# Residue Swaps in a Two-Helix Minibinder Against the CRISPR Protein Csm2

The surface covered by the binder is helical and mixed in character. Small and aromatic side chains form a greasy strip, with acidic and basic residues set around it. It belongs to Csm2, a protein of the CRISPR system Cms, from *Fervidobacterium thailandense*. Csm2 is a small subunit of the type III-A CRISPR interference complex. The binder is a 75-residue minibinder that meets this surface with two helices, called helix 1 and helix 2 below. The structures and the binding effects described here were all inferred by computation; none was observed in an experiment.

Target sequence: MVEKLDKIEKEVETVLNIGNCDPDGSGMIQVADKYASKTARNVTTTQIRKVFNQISKLAPGNSNCKYSLNMILVNFIYNSKRHSYPPGFTNFIVSLIKRTVESGKDEVRRFKDFFEAYLAYHKYHRGK

Starting binder sequence: SAREERLAQLRFDIRLDKRAIQYAEDHLAKSLAASRARGGVTPAARKEQRELRKFIRETKAELRQLQRRYREVAS

Structure prediction before any mutation:
Amino acid sequence: MVEKLDKIEKEVETVLNIGNCDPDGSGMIQVADKYASKTARNVTTTQIRKVFNQISKLAPGNSNCKYSLNMILVNFIYNSKRHSYPPGFTNFIVSLIKRTVESGKDEVRRFKDFFEAYLAYHKYHRGK
Amino acid sequence: SAREERLAQLRFDIRLDKRAIQYAEDHLAKSLAASRARGGVTPAARKEQRELRKFIRETKAELRQLQRRYREVAS
Repeated sequence: MVEKLDKIEKEVETVLNIGNCDPDGSGMIQVADKYASKTARNVTTTQIRKVFNQISKLAPGNSNCKYSLNMILVNFIYNSKRHSYPPGFTNFIVSLIKRTVESGKDEVRRFKDFFEAYLAYHKYHRGK
Repeated sequence: SAREERLAQLRFDIRLDKRAIQYAEDHLAKSLAASRARGGVTPAARKEQRELRKFIRETKAELRQLQRRYREVAS
């Protein structure tokens, strides 16, 4: 349990570029590819599109970002339970959203970039 | 409006396909560079490169179709 939490926390920090740990985005892309590969069969393109549409509407720095992120979190948890998403993926996304809620506009921008990369790799992995 | 919602969905799909192509082309370039550095192409690398090329070709075709559809709806 503790070892899985440490790994997820490092992945979240990489995706959000905490402390400028991933300035060129290559770590974020690797995390996106990893989770896209693990979820290619269990998470459908339709489900991902719905979540991405909500995320695409986030405006970094807008006063309603925290509310919008919390609504995305609630909807994701509901869909994760409804469609039995892999627990590792669910735990990662929940942690990522919660950390983004407590963060600023740069982290919101990275959050949006991550989901774009994830969706792109998800499309690739479903097609191979 | 329904028309505006359809155009927004097409713009989203077009952006996604462009990004998927970009990521796959970058991935292919790295795989090719690794093969050159190794001095040869392993069977696993060859399969990966073939799959990436196929995905890029097919997604580019899809992108052209989406762009045509966008123009039709926008007219």

In the starting model, helix 1 of the binder supplied most of the contacts. F12, L16, A20 and Y23 lay against a target patch that included L119, A120 and Y121. Around them, binder D13 paired with target R49, binder R15 and R19 with target E116, and binder D17 with target K123. Helix 2 added L52 and F55 against target Y124, and E62 in a salt bridge with target K123. Each design below was compared with the running best at that point, which was at first the starting binder.

## 1. Design F12V

This swap was near the start of helix 1, where the binder's F12 packed against target L119. Following F12V, binding to the target was predicted to be enhanced, and V12 was carried forward. The smaller V12 packed on target F52 instead of L119, while the neighboring L16 gave up its contact with A120. A compact aliphatic side chain may simply have fitted this spot better than a bulky ring.

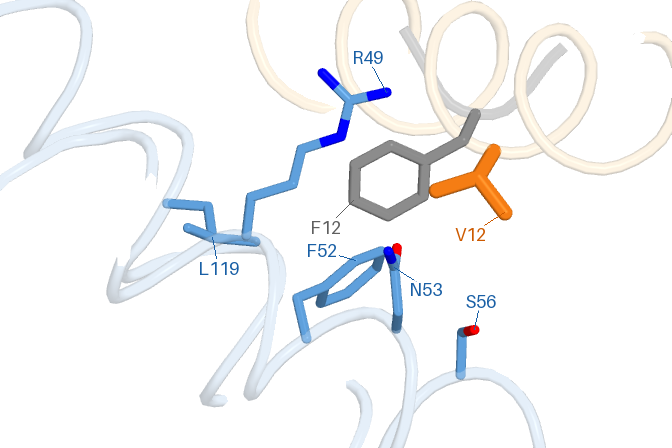
Close-up of F12V, with the old side chain in gray, the new one in orange and target residues R49, F52, N53, S56 and L119 in blue. In every panel, a dashed line is a polar contact in that particular model; the text follows the consensus of the predictions, so the two can differ.

## 2. Design L16F/Y23G

Both swaps were on the target-facing side of helix 1. L16 packed on target F52, and Y23 lay across I29, A117 and A120. Set against the running best, the L16F/Y23G variant was predicted to be far inferior in binding, and neither swap was kept. The model gave no reliable placement for the variant, so its new contacts could not be read. Glycine has no side chain to replace the tyrosine's packing, which may have contributed, but this pair alone could not divide the blame.

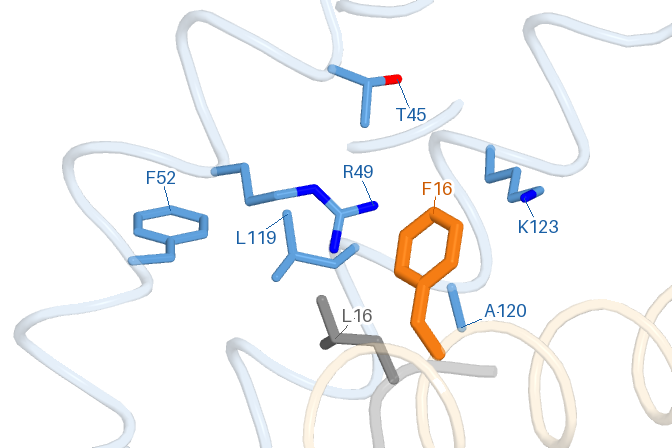
Close-up of L16F, with target residues T45, R49, F52, L119, A120 and K123.

## 3. Design R15H/E51D

R15, in helix 1, formed a salt bridge with target E116. E51, in helix 2, lay against target Y124 and K128. Per the model, R15H/E51D probably enhanced recognition of the target, and both swaps joined the running best. H15 kept hold of E116 through a hydrogen bond and packing, and the shorter D51 still touched Y124 but no longer K128. L16 also gained a contact with target R49. Histidine can still offer a polar partner to an acid, which may be why the loss of arginine was tolerated; the two swaps were not separated.

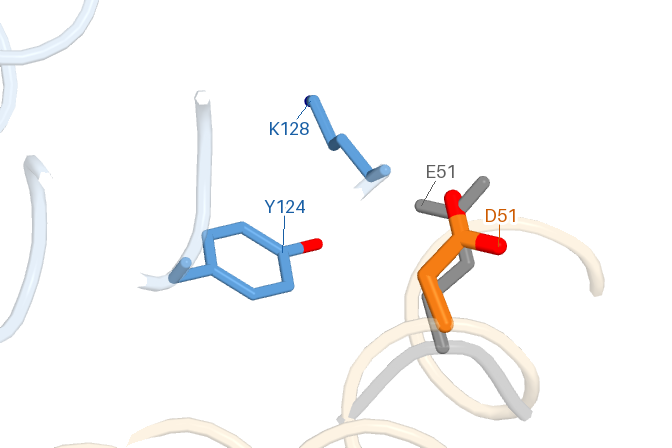
Close-up of E51D, with target residues Y124 and K128.

## 4. Design D13Y/E48I

D13, in helix 1, held a salt bridge with target R49, whereas E48, in helix 2, came only marginally near Y124. Following D13Y/E48I, binding to the target was predicted to be greatly reduced, and the running best stood. Y13 packed on R49 without the salt bridge, and I48 made no lasting contact. Elsewhere, L16 lost R49, and H27 lost both its hydrogen bond to Y121 and its packing there. The missing negative charge opposite R49 was a likely factor, though E48I may have contributed.

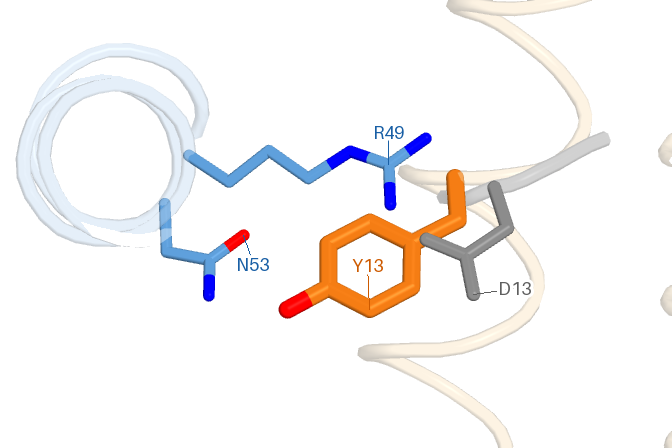
Close-up of D13Y, with target residues R49 and N53.

## 5. Design A24Y

A24, in helix 1, had no lasting contact with the target. Set against the running best, the A24Y variant was predicted to be inferior in binding, and alanine was retained. This came despite new contacts: the Y24 side chain hydrogen-bonded to the backbone of target A120 and packed on A120 and Y124, and F55 reached G127. The one recorded loss was L16's contact with R49. The contacts do not explain the result, although the large ring may have crowded a place that suited a small residue.

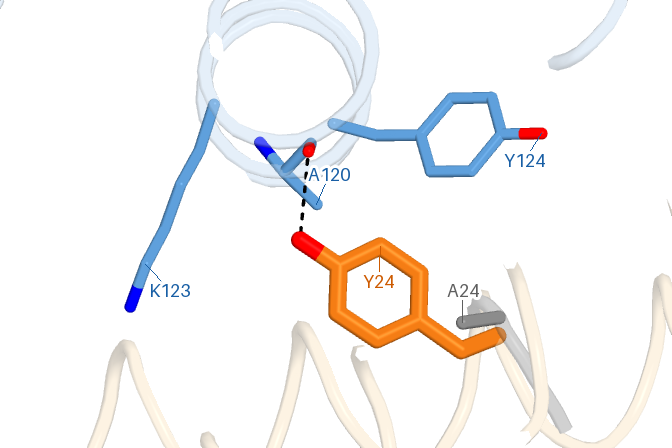
Close-up of A24Y, with target residues A120, K123 and Y124.

## 6. Design Q67E

Q67 sat in helix 2, away from the target, and touched none of it. Per the model, Q67E probably left recognition of the target intact. The swap was not carried forward. E67 made no lasting contact either, which fits a position outside the interface.

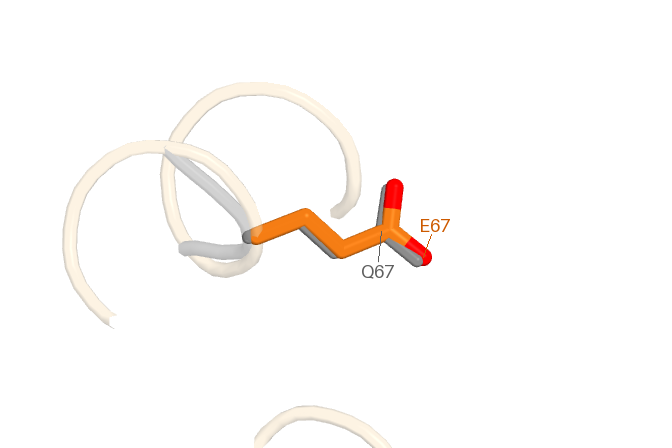
Close-up of Q67E, where no target residue is close enough to be drawn.

## 7. Design Y23Q/F55Y

Y23 packed on target I29, A117 and A120 from helix 1, while F55 packed on K123 and Y124 from helix 2. Following Y23Q/F55Y, binding to the target was predicted to be reduced, and both original residues stayed. The Q23 side chain hydrogen-bonded to the backbone of A117 and packed on A117 and Y121, but no longer reached I29 or A120. Y55 kept K123 and Y124 and added a hydrogen bond to the backbone of A120. R19 gained a salt bridge with D113, and L16 exchanged R49 for E116. A polar glutamine in a largely nonpolar patch is one plausible cost, but the swaps were not tested apart here.

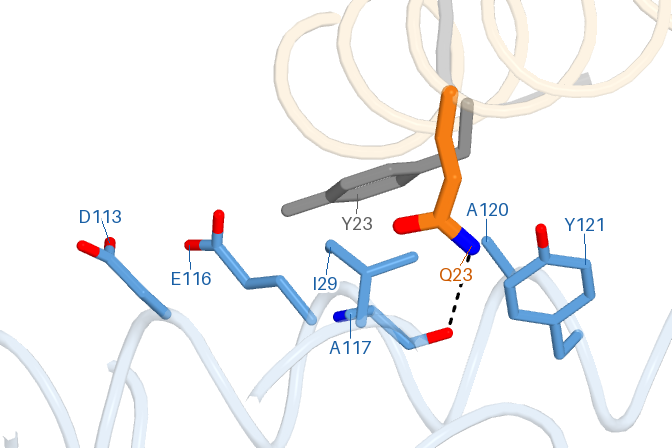
Close-up of Y23Q, with target residues I29, D113, E116, A117, A120 and Y121.

## 8. Design D17Y/H27L

These swaps were both in helix 1. D17 formed a salt bridge with target K123, and H27 hydrogen-bonded to Y121 and packed on it. Set against the running best, the D17Y/H27L variant was predicted to be far inferior in binding, so D17 and H27 remained. No trustworthy placement emerged for the variant. Tyrosine cannot supply the negative charge that faced K123, and leucine cannot hydrogen-bond to Y121 through its side chain; either loss, or both, may have mattered.

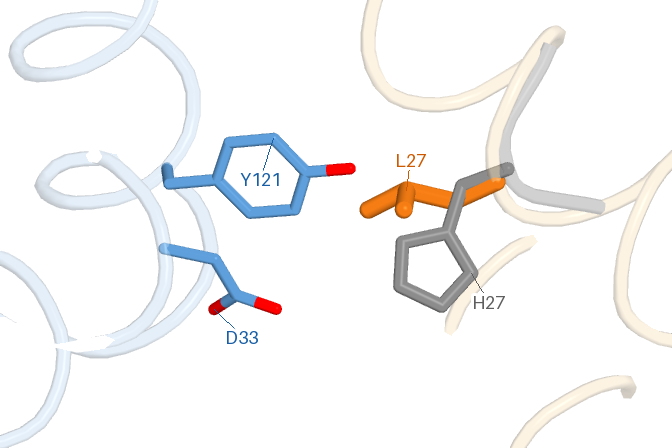
Close-up of H27L, the variant laid onto the earlier design's pose, with target residues D33 and Y121.

## 9. Design R19E

R19, in helix 1, formed a salt bridge with target E116. Per the model, R19E probably impaired recognition of the target severely, and arginine was kept. The variant could not be placed with confidence. With only one residue changed, the likely reason is plain: the swap turned an attraction to E116 into a repulsion between two acids.

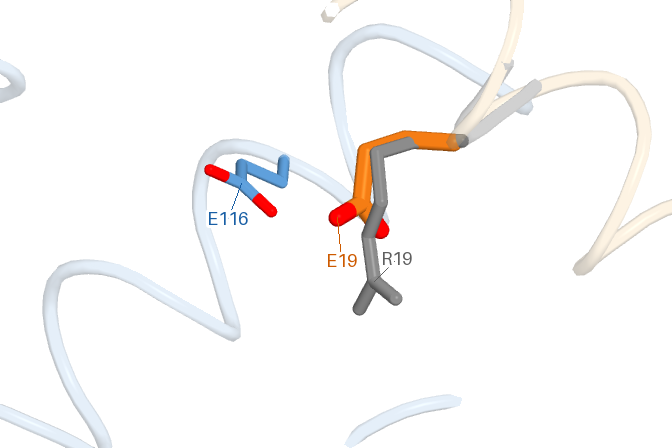
Close-up of R19E, the variant laid onto the earlier design's pose, with target residue E116.

## 10. Design L16F

The leucine at position 16 now packed on target R49, F52 and L119. Following L16F, tested this time by itself, binding to the target was predicted to be essentially unaltered, and L16 stayed in the running best. F16 kept R49 and L119, gave up F52, and picked up A120 and K123, while Y23 gained a contact with E116. Both side chains are large and hydrophobic, which may explain the even exchange. The result also suggests that L16F was not the main problem in the earlier L16F/Y23G pair, although the background had changed since then.

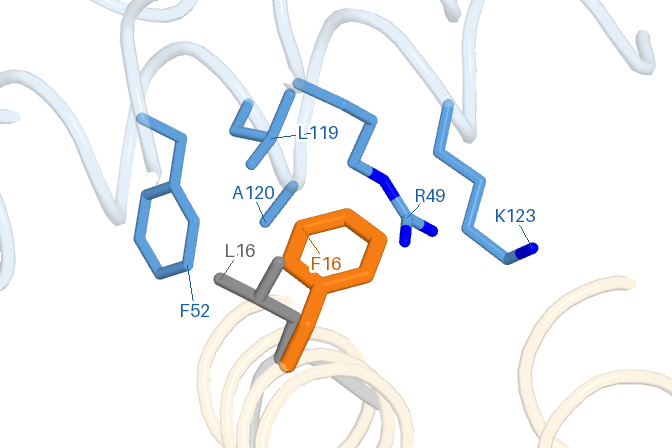
Close-up of L16F, with target residues R49, F52, L119, A120 and K123.

## 11. Design H27I/L52W/F55Y

H27 hydrogen-bonded to target Y121 and packed on it, L52 packed on Y124, and F55 packed on K123 and Y124. Set against the running best, the H27I/L52W/F55Y variant was predicted to be far inferior in binding, and all three original residues were retained. Its placement was too uncertain for contacts to be read. Isoleucine removed the polar group facing Y121, and tryptophan added considerable bulk to helix 2, but the model does not show which change was decisive.

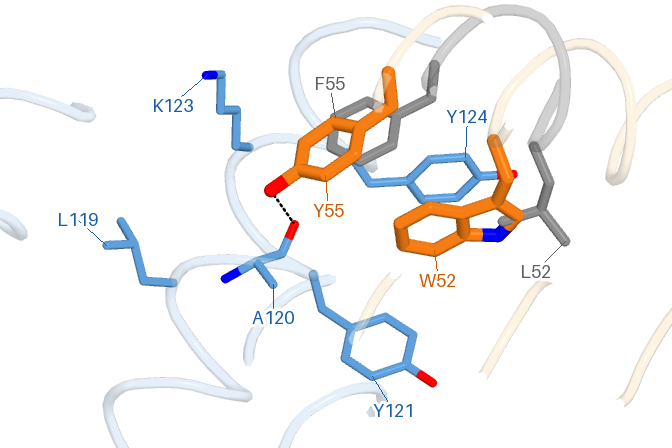
Close-up of F55Y and L52W, with target residues L119, A120, Y121, K123 and Y124.

## 12. Design H15K/Y23F/L52R

H15 hydrogen-bonded to target E116 and packed on it, Y23 covered I29, A117 and A120, and L52 lay against Y124. Per the model, H15K/Y23F/L52R probably impaired recognition of the target severely, and the running best was unchanged. Again no dependable placement was found. L52R put a charged side chain where a greasy one had packed, a plausible source of trouble, but no single swap can be held responsible.

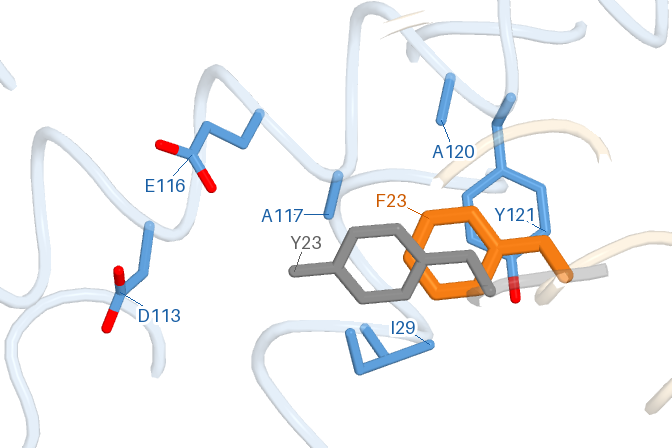
Close-up of Y23F, with target residues I29, D113, E116, A117, A120 and Y121.

## 13. Design F55V

F55, in helix 2, packed on target K123 and Y124. Following F55V, binding to the target was predicted to be greatly reduced, and phenylalanine was kept. V55 touched only Y124. Three contacts appeared elsewhere: Q9 with N53, K54 with the backbone of G127, and T59 with K123. Three others vanished: L16 with R49, the D17 salt bridge with K123, and the H27 hydrogen bond to Y121. Valine is smaller and lacks an aromatic ring, so it probably filled this part of the interface poorly.

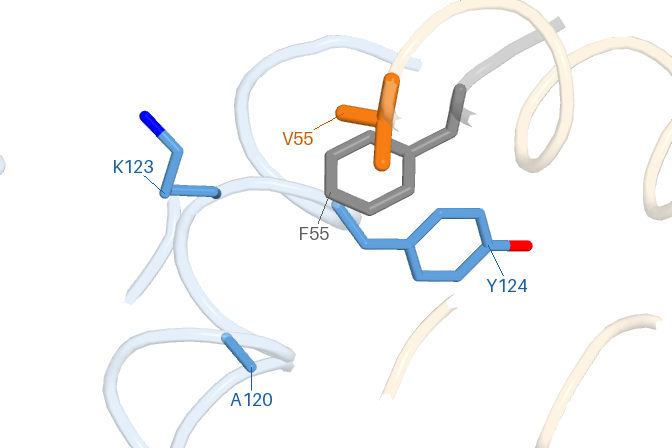
Close-up of F55V, with target residues A120, K123 and Y124.

## 14. Design V12L/D17E/Y23I

All three swaps were in helix 1. V12 packed on target F52, D17 formed a salt bridge with K123, and Y23 packed on I29, A117 and A120. Set against the running best, the V12L/D17E/Y23I variant was predicted to be superior in binding, and all three swaps were carried forward. L12 kept F52 and added S56, while E17 preserved the salt bridge. I23 touched A117 and Y121, no longer reaching I29 or A120, and L16 lost R49. The swaps conserved the hydrophobic or acidic character of each site, which may have helped, but their separate effects are unknown.

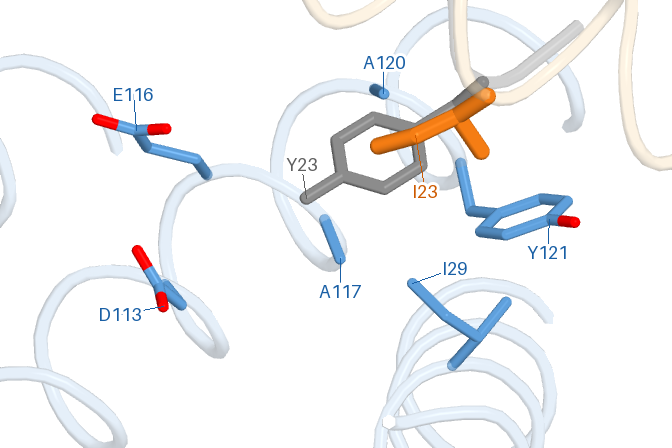
Close-up of Y23I, with target residues I29, D113, E116, A117, A120 and Y121.

## 15. Design F55E/A61R

F55 still packed on target K123 and Y124, while A61, further along helix 2, had no lasting contact. Per the model, F55E/A61R probably impaired recognition of the target severely, and neither swap was kept. The variant had no reliable placement. Glutamate cannot replace the aromatic packing against Y124, a likely contributor, though A61R was not tested alone.

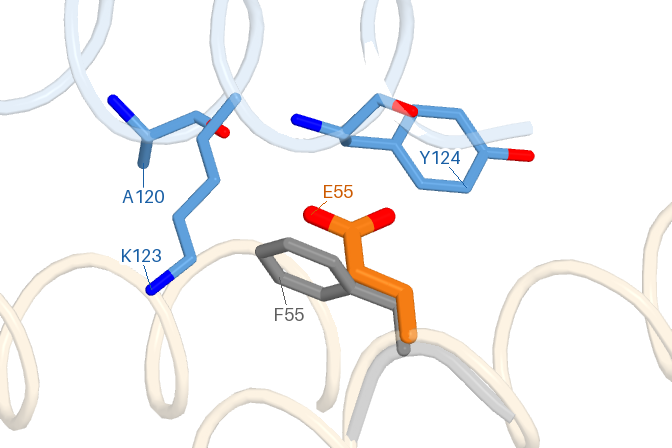
Close-up of F55E, the variant laid onto the earlier design's pose, with target residues A120, K123 and Y124.

## 16. Design D13A/R19K/D51R

D13 paired with target R49, R19 paired with E116, and D51 packed on Y124. Following D13A/R19K/D51R, binding to the target was predicted to be greatly reduced, and the running best again stood. A13 made no lasting contact, and K19 came only marginally near E116. R51 packed on K128 despite the like charge, and H27 lost its packing on Y121. The weakened charge pairing probably contributed, but the three swaps cannot be ranked.

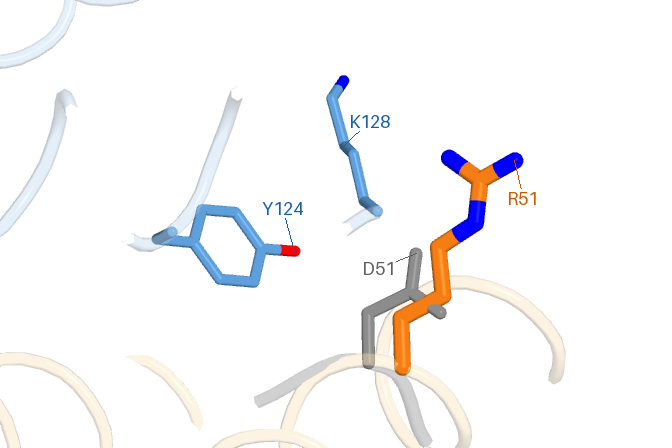
Close-up of D51R, with target residues Y124 and K128.

## The best design

The overall best was the running best left by V12L/D17E/Y23I. It differed from the starting binder by F12L, R15H, D17E, Y23I and E51D, and its predicted binding was far better than the start's.

Final binder sequence: SAREERLAQLRLDIHLEKRAIQIAEDHLAKSLAASRARGGVTPAARKEQRDLRKFIRETKAELRQLQRRYREVAS

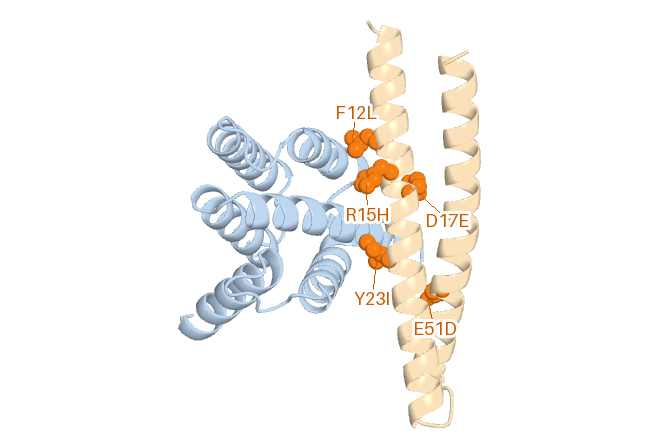
The whole final complex, with the target in pale blue, the binder in pale orange and the side chains that differ from the start as orange spheres.

## What this target wants from a binder

The predictions favor a helix 1 that pairs a hydrophobic core with well-matched charges. Position 12 favored an aliphatic side chain facing target F52: valine improved on phenylalanine by itself, and leucine arrived within a better combination. Position 16 accepted leucine or phenylalanine about equally. At position 23, isoleucine belonged to an improved design, whereas glycine, glutamine and phenylalanine appeared only in weaker combinations, so the preference there is less certain.

The charges call for an acid at 13 facing target R49, an acid at 17 facing K123, and arginine at 19 facing E116. The evidence is firmest at 19, where reversing the charge alone was predicted to be very damaging. Histidine at 15 also suited E116, and histidine at 27 served Y121, though both were judged only through combined swaps.

On helix 2, phenylalanine at 55 was the clearest requirement: valine alone was predicted to be far worse, and tyrosine and glutamate appeared only in weaker combinations. Leucine at 52 and aspartate at 51 are sensible to keep against Y124, with less certainty. A20, against target A120, and E62, paired with K123, were never varied.

The predictions advise against reversing charges beside E116, shrinking the ring at 55, or placing a large side chain at 24, even one that gains contacts. Position 67 lies outside the interface, and the one swap tried there made little difference.